The target is the bacterial antitoxin PezA: MNERLKQLRKELNMKQGDFATALSISQGHLSDIENNRKEVSDRVISICSLKFNVNEEWLRTGNGEMFNPMSEDEELDLYVGRISGGADEFKKNLIKTLCKLSEDEWDVLKKIISEMK

The starting nanobody, numbered sequentially along its chain, is: QVQLQESGGGLVQAGDSLRLSCAASGRTDNIGAMGWFRQAPGKEREFVAGISRYLGTTHYADFVKGRFTISRDNVKNTVYLQMNSLKPEDTAVYYCAAAYFAPLFRREEGIAYWGQGTQVTVSS

Co-folded model of the target and the binder:
Amino acid sequence: MNERLKQLRKELNMKQGDFATALSISQGHLSDIENNRKEVSDRVISICSLKFNVNEEWLRTGNGEMFNPMSEDEELDLYVGRISGGADEFKKNLIKTLCKLSEDEWDVLKKIISEMK
Amino acid sequence: QVQLQESGGGLVQAGDSLRLSCAASGRTDNIGAMGWFRQAPGKEREFVAGISRYLGTTHYADFVKGRFTISRDNVKNTVYLQMNSLKPEDTAVYYCAAAYFAPLFRREEGIAYWGQGTQVTVSS
């Protein structure tokens, strides 16, 4: 369970301090959980479900998917948010560049990708 | 923390328009959606409209029926609710809201931060 909570934070691309704030615990408490020094409380699990759409059974047992079902647009927004909120300037600049491409430039990119093996 | 500051509420006549604004400040990096709820006297707080942070996907309550439009200014971290063809039934306190996770914005339990609310009164 503790390792899956850390995995969730990384999937959300959240810093330890920001995730702790969202869970209403101290960063030190979250650090203790992620280093297996403290247990994950039922309150923390409930907040994950209510605030982050986490599948509670996955968090408790590893069974099923990390998130409860979401629409394709919601899923895309999550992945874009993960990159945009992170510290990786290369990934951020890549997304900005892709969004600025013309339709002709997109057509060239599609051909290049389809020829990669 | 995140602070939400609403503006633009007031008293108008039926058929008029109003534009609500909500500016977000503080640690907004983890906000996945923003939008509006409302609470009429004697009723429960209800979802009005939401917009996702990155794709700008919009969702509206059924009672909106195309009369309201939500929009976002990413530079100002501000969301707007353009309310047209206002009816007396639209009289309520309008609350700005923010959620960490856009799919959860429609439920009050999924909201992480609330504004103080702005009164909208539509007289007949």

None of these binders has been made or tested, so every structure and binding effect here is a prediction.

## Position 104

We begin in the binder's CDR3, with proline in place of Leu104, which rests against the target's Lys51, Phe52 and Asn53. The substitution is predicted to be favorable for binding, and this mutant becomes our baseline.

Pro104 keeps Lys51 and Asn53 and trades Phe52 for Leu50, while the binder's Glu109 loses a backbone hydrogen bond to Lys51. Proline restricts the backbone, so it may hold the loop in a shape that suits this helix end.

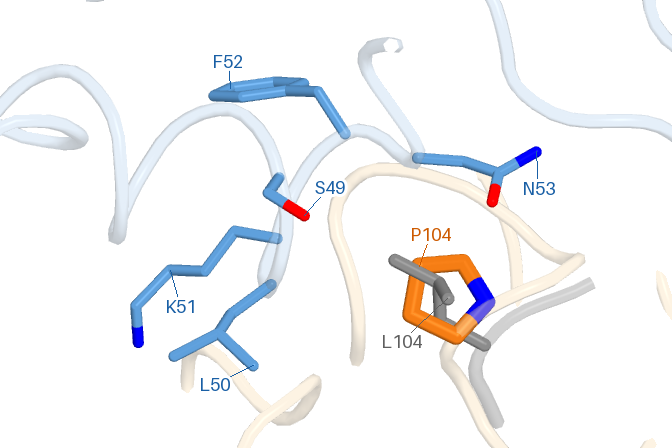
Proline in place of Leu104 beside target Leu50, Lys51, Phe52 and Asn53, with the old side chain gray, the new one orange and the target's residues blue. Dashes in these pictures mark polar contacts in a single prediction; only those that persist from model to model count as bonds in the text.

## Positions 54 and 57

Now to CDR2, with leucine in place of Tyr54 and lysine in place of Thr57. The tyrosine lies along the target's Asp77, Val80 and Gly81, with a backbone hydrogen bond to Asp77, while the threonine just grazes Asp73. This mutant is expected to fall far short of the baseline.

No reliable bound structure emerges, so we have no new contacts to inspect and cannot yet divide the blame.

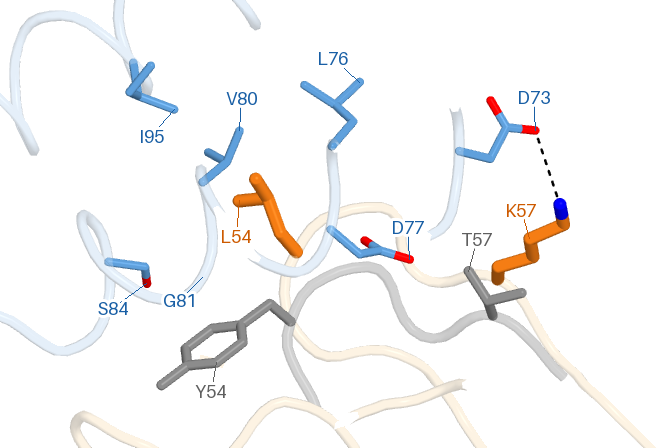
Leucine in place of Tyr54 and lysine in place of Thr57, near target Asp73, Asp77, Val80 and Gly81.

## Positions 57 and 104

Take lysine in place of Thr57 again, beside the target's Asp73, now with leucine in place of Pro104, which touches Leu50, Lys51 and Asn53. Predicted binding is much weaker.

Again the model cannot place the binder with confidence. Notice that this mutant is simply the starting design plus Lys57. That design does have a modelled interface, so suspicion falls on the lysine, even with an acidic neighbor on offer.

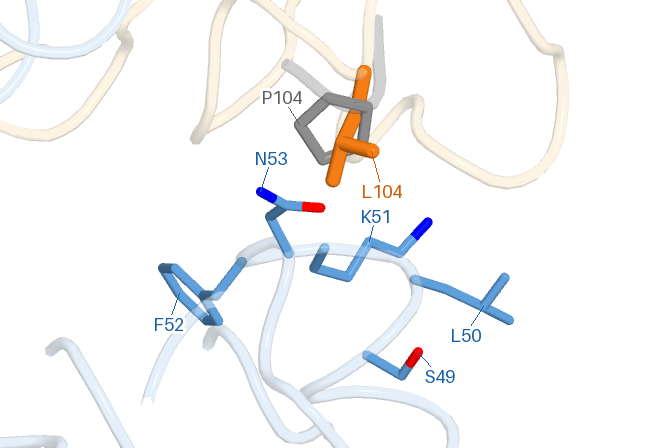
Leucine in place of Pro104, shown with target Leu50, Lys51, Phe52 and Asn53.

## Phenylalanine at 103

Next comes phenylalanine in place of Pro103, a CDR3 residue that sits against the target's Asn53 and Glu74. Compared with the baseline, this binder shows a loss of predicted affinity.

Phe103 keeps both partners and adds Met70, but the binder's Phe101 slips off the target's Phe67. The extra contact may not repay the loss of proline's compact, rigid ring.

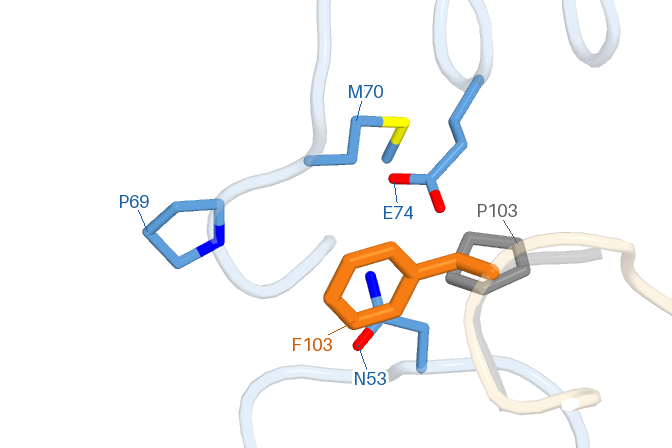
Phenylalanine in place of Pro103, among target Asn53, Met70 and Glu74.

## Glutamine at 103

What about glutamine in place of Pro103, against the same Asn53 and Glu74? This substitution is predicted to be highly unfavorable.

The complex no longer settles into a dependable arrangement. Glutamine could in principle hydrogen-bond to either neighbor, but it also loosens the backbone, and the loop's shape may matter more.

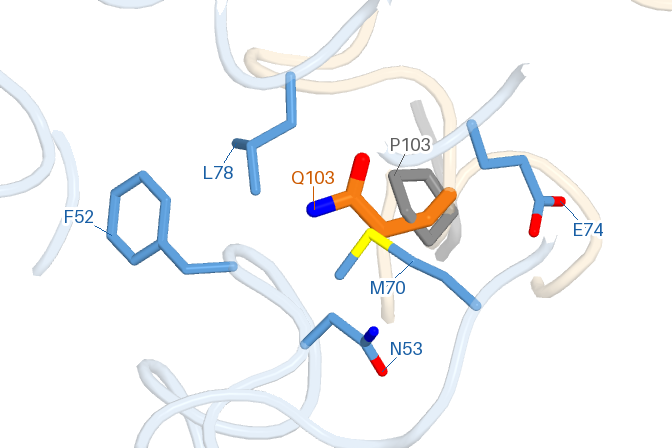
Glutamine in place of Pro103, with target Asn53, Met70 and Glu74 nearby.

## Positions 101 and 102

Staying in CDR3, we put isoleucine in place of Phe101 and tyrosine in place of Ala102. The phenylalanine reaches the target's Phe52, Asn53, Phe67, Met70 and Leu78, whereas the alanine only brushes Glu74. The mutant is expected to surpass the baseline, and we carry both substitutions forward.

Ile101 retains only Phe52, Tyr102 leans on Glu74, and the binder's Pro103 picks up Met70. Perhaps a smaller residue at 101 lets the loop settle while the tyrosine covers new surface, but we cannot credit either alone.

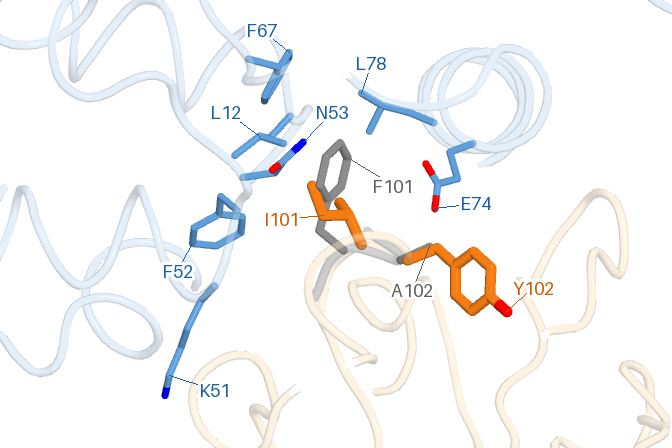
Isoleucine in place of Phe101 and tyrosine in place of Ala102, near target Phe52, Phe67, Glu74 and Leu78.

## Position 57

Back in CDR2, consider leucine in place of Thr57, which hardly reaches the target's Asp73. Computed binding is much stronger, and this mutant is the new baseline.

Leu57 packs against both Asp73 and Glu74, although the binder's Pro103 lets go of Asn53. Why a nonpolar residue beside acids? Those side chains have carbon stems beneath their charged tips, and leucine probably covers that surface better than the short threonine.

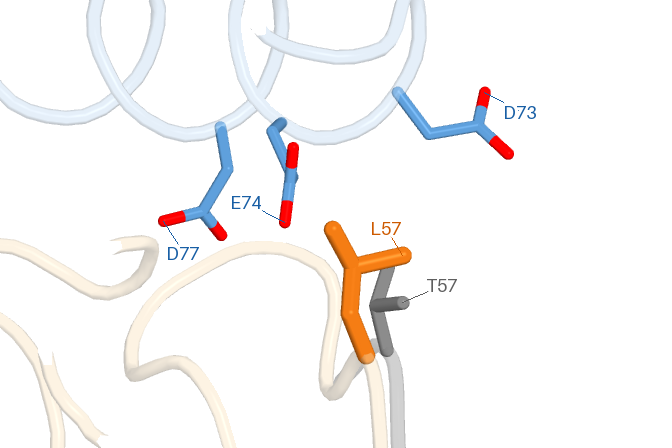
Leucine in place of Thr57, facing target Asp73, Glu74 and Asp77.

## Positions 55 and 101

Here we have methionine in place of Leu55 and tryptophan in place of Ile101. The leucine touches the target's Leu76 and Asp77, with a backbone hydrogen bond to the latter, and the isoleucine touches Phe52. Against the baseline, this binder shows a large loss of predicted affinity.

Met55 preserves the leucine's contacts. Trp101 adds Phe67 and Leu78, but the binder's Pro103 loses Met70. The bulky ring may displace the loop, though methionine's flexibility could also carry a cost.

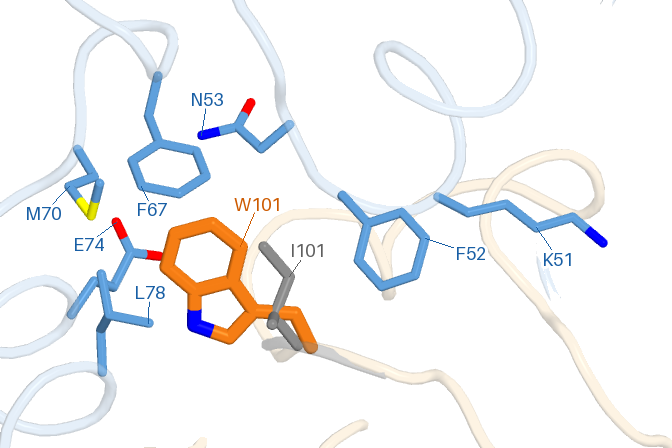
Tryptophan in place of Ile101, among target Phe52, Phe67, Met70 and Leu78.

## Glycine at 100

Now put glycine in place of Tyr100, the CDR3 residue that spans the target's Ala22, Lys51 and Phe52. The substitution is predicted to be very unfavorable for binding.

We get no trustworthy complex. Glycine removes the whole ring and frees the backbone, which suggests that the tyrosine is an anchor.

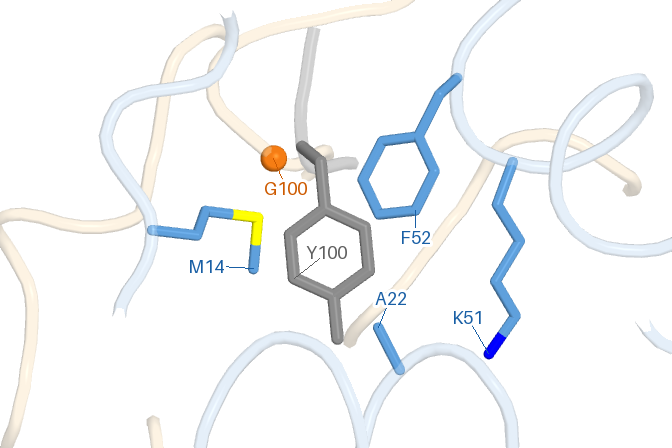
Glycine in place of Tyr100, opposite target Ala22, Lys51 and Phe52.

## Lysine at 100

With lysine in place of Tyr100, we again replace the ring lying on the target's Ala22, Lys51 and Phe52. This mutant is expected to fall well below the baseline.

Lys100 keeps Phe52 but turns toward Leu12 and Met14, hydrogen-bonding to the Leu12 backbone, and the binder's Asn30 loses Met14. A slender charged chain is apparently a poor stand-in for a broad ring, even with a new hydrogen bond.

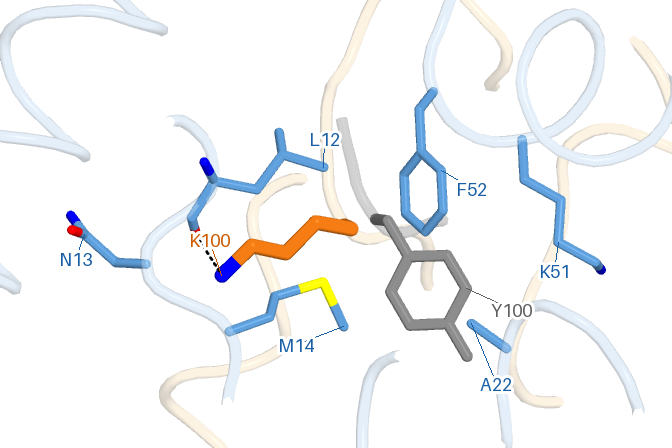
Lysine in place of Tyr100, shown with target Leu12, Met14, Ala22 and Phe52.

## Positions 54 and 101

This mutant has phenylalanine in place of Tyr54, which lies on the target's Asp77, Val80 and Gly81, and phenylalanine in place of Ile101, which meets Phe52. Modelled binding is weaker.

Phe54 keeps the tyrosine's contacts and adds Ser84. Phe101 regains its original partners, while the binder's Pro103 loses Met70, just as it does beside Trp101. That hints at competition for room within CDR3, though the missing hydroxyl at 54 may contribute.

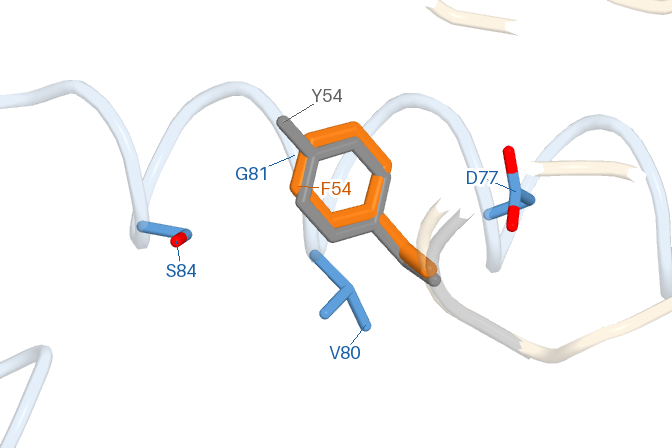
Phenylalanine in place of Tyr54, along target Asp77, Val80, Gly81 and Ser84.

## Position 54

Now try tryptophan in place of Tyr54, on that same helical stretch of the target from Asp77 to Gly81. This binder shows essentially no change in predicted affinity, so we keep the tyrosine.

Trp54 holds the backbone hydrogen bond to Asp77 and extends to Ser84. The target's Gly81 leaves a flat patch on the helix, which either ring seems able to cover.

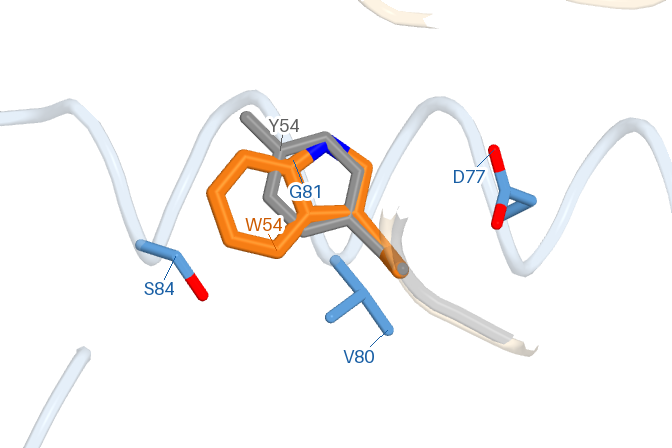
Tryptophan in place of Tyr54, over target Asp77, Val80, Gly81 and Ser84.

## Alanine at 103

We return to CDR3 with alanine in place of Pro103, which now contacts the target's Met70 and Glu74. This substitution is predicted to be strongly unfavorable.

Ala103 only skims Lys51 and Asn53, and the binder shifts. Its Asn30 loses a hydrogen bond to Asp18, its Leu57 leaves Glu74, and its Ile101 leaves Phe52, although its Arg53 gains a backbone hydrogen bond to Asp77. With large, polar and small replacements all faring worse, proline's hold on the loop is the likeliest explanation.

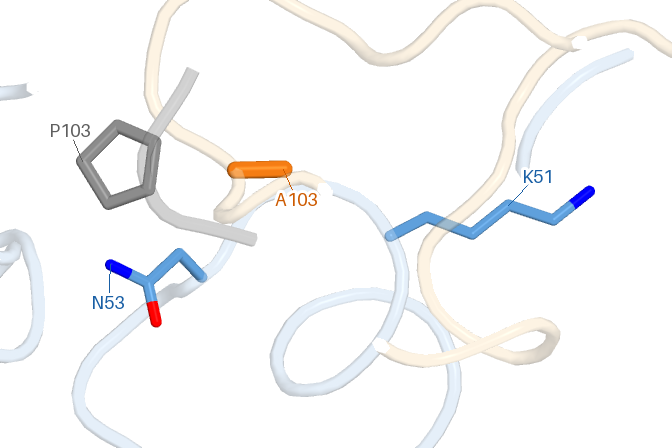
Alanine in place of Pro103 near target Lys51 and Asn53, with the old binder laid onto the new pose.

## Position 52

In CDR2, we put asparagine in place of Ser52, which hydrogen-bonds to the target's Asp77. The mutant is expected to bind far less well than the baseline.

Asn52 still touches Asp77, but the hydrogen bond is gone. Asparagine is a capable donor, so its longer side chain presumably misses the geometry that the short hydroxyl achieves.

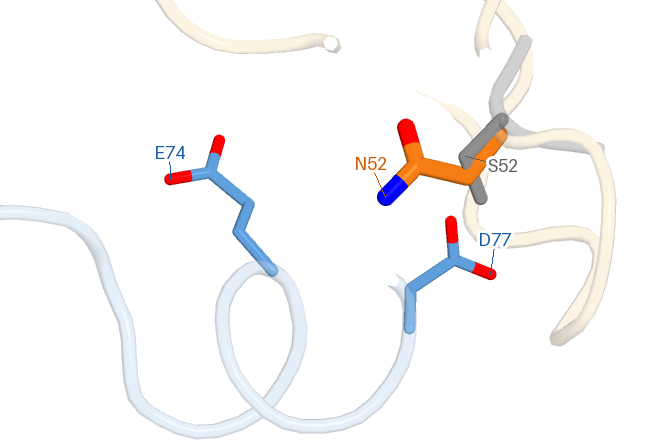
Asparagine in place of Ser52, beside target Glu74 and Asp77.

## Position 113

At the far end of CDR3 comes phenylalanine in place of Tyr113, which only glances off the target's Thr21. Predicted binding is about the same, and the baseline stands.

Phe113 makes no lasting contact with the target, and the binder's Tyr100 loses Lys51. The hydroxyl at this fringe position seems to matter little.

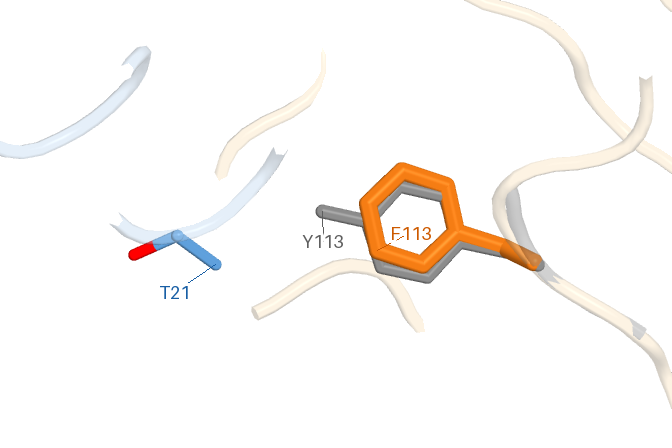
Phenylalanine in place of Tyr113, shown with target Thr21.

## Positions 57 and 109

Next we pair histidine in place of Leu57, which covers the target's Asp73 and Glu74, with tyrosine in place of Glu109, a CDR3 residue now resting on Leu50. This binder shows a steep drop in predicted affinity from the baseline.

His57 keeps only Asp73, and Tyr109 stays on Leu50. The binder's Asp29 also comes close to the like-charged Asp18 of the target. Lost packing on Glu74 is a plausible cause, but the tyrosine could share responsibility.

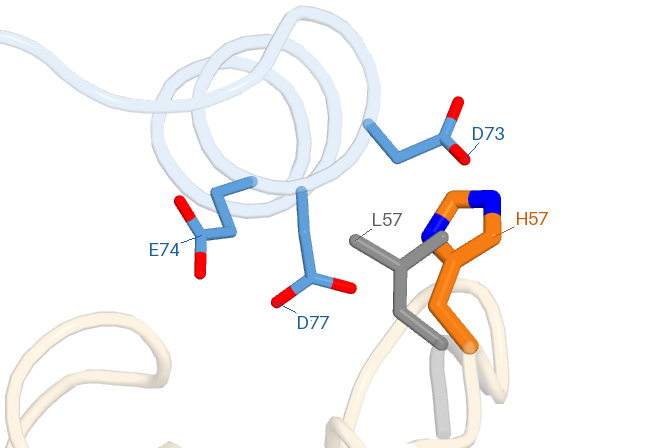
Histidine in place of Leu57, near target Asp73, Glu74 and Asp77.

## Position 109

Consider tryptophan in place of Glu109, again at the target's Leu50. The substitution is predicted to be highly unfavorable for binding.

Trp109 still packs on Leu50, and the binder's Ile101 adds Asn53. These contacts do not explain the drop.

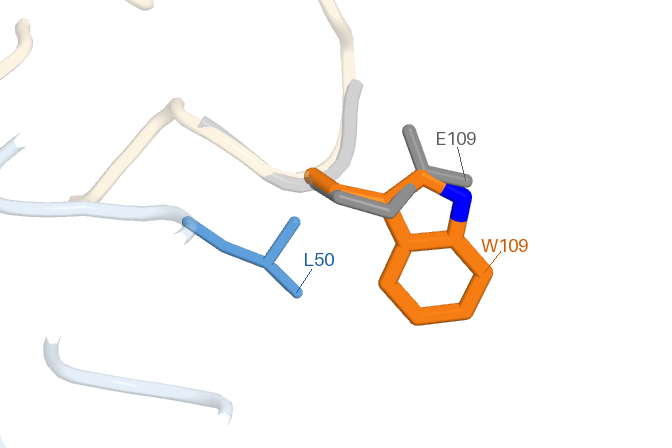
Tryptophan in place of Glu109, next to target Leu50.

## What PezA asks of a binder

The best design carries Leu57, Ile101, Tyr102 and Pro104, and its sequence is: QVQLQESGGGLVQAGDSLRLSCAASGRTDNIGAMGWFRQAPGKEREFVAGISRYLGLTHYADFVKGRFTISRDNVKNTVYLQMNSLKPEDTAVYYCAAAYIYPPFRREEGIAYWGQGTQVTVSS

It is predicted to bind far better than the starting nanobody, with moderate confidence in the modelled interface.

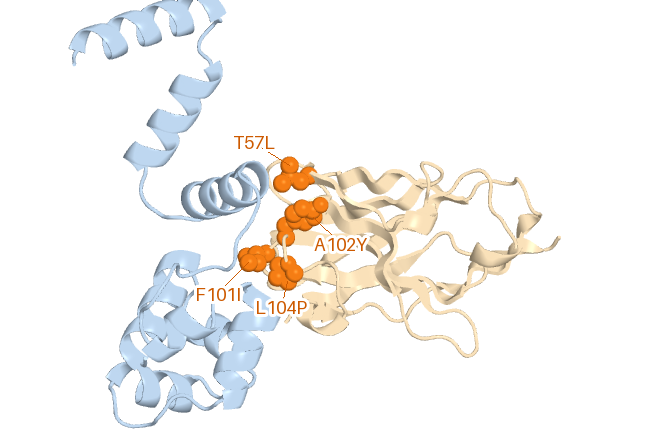
The whole final complex, with the target pale blue, the binder pale orange and the side chains that differ from the start as orange spheres.

Along the target helix running from Asp73 to Gly81, the predictions favor a binder with a short hydroxyl at 52 to bond with Asp77, tyrosine or tryptophan at 54, and leucine at 57. Leu55 stays as well, its backbone also bonding to Asp77.

In CDR3, they favor the ring of Tyr100 against the target's Ala22, Lys51 and Phe52, the pairing of a compact Ile101 with Tyr102, and rigid prolines at 103 and 104. The model also shows salt bridges from the binder's Arg27 to Asp18 and from its Arg106 to Glu74, though no mutant probes them.

They disfavor lysine at 57, glycine or lysine at 100, asparagine at 52, replacing Pro103, and bulky rings at 109 and probably 101. On this target, the predictions reward close fit and a well-held loop more than simply touching more residues.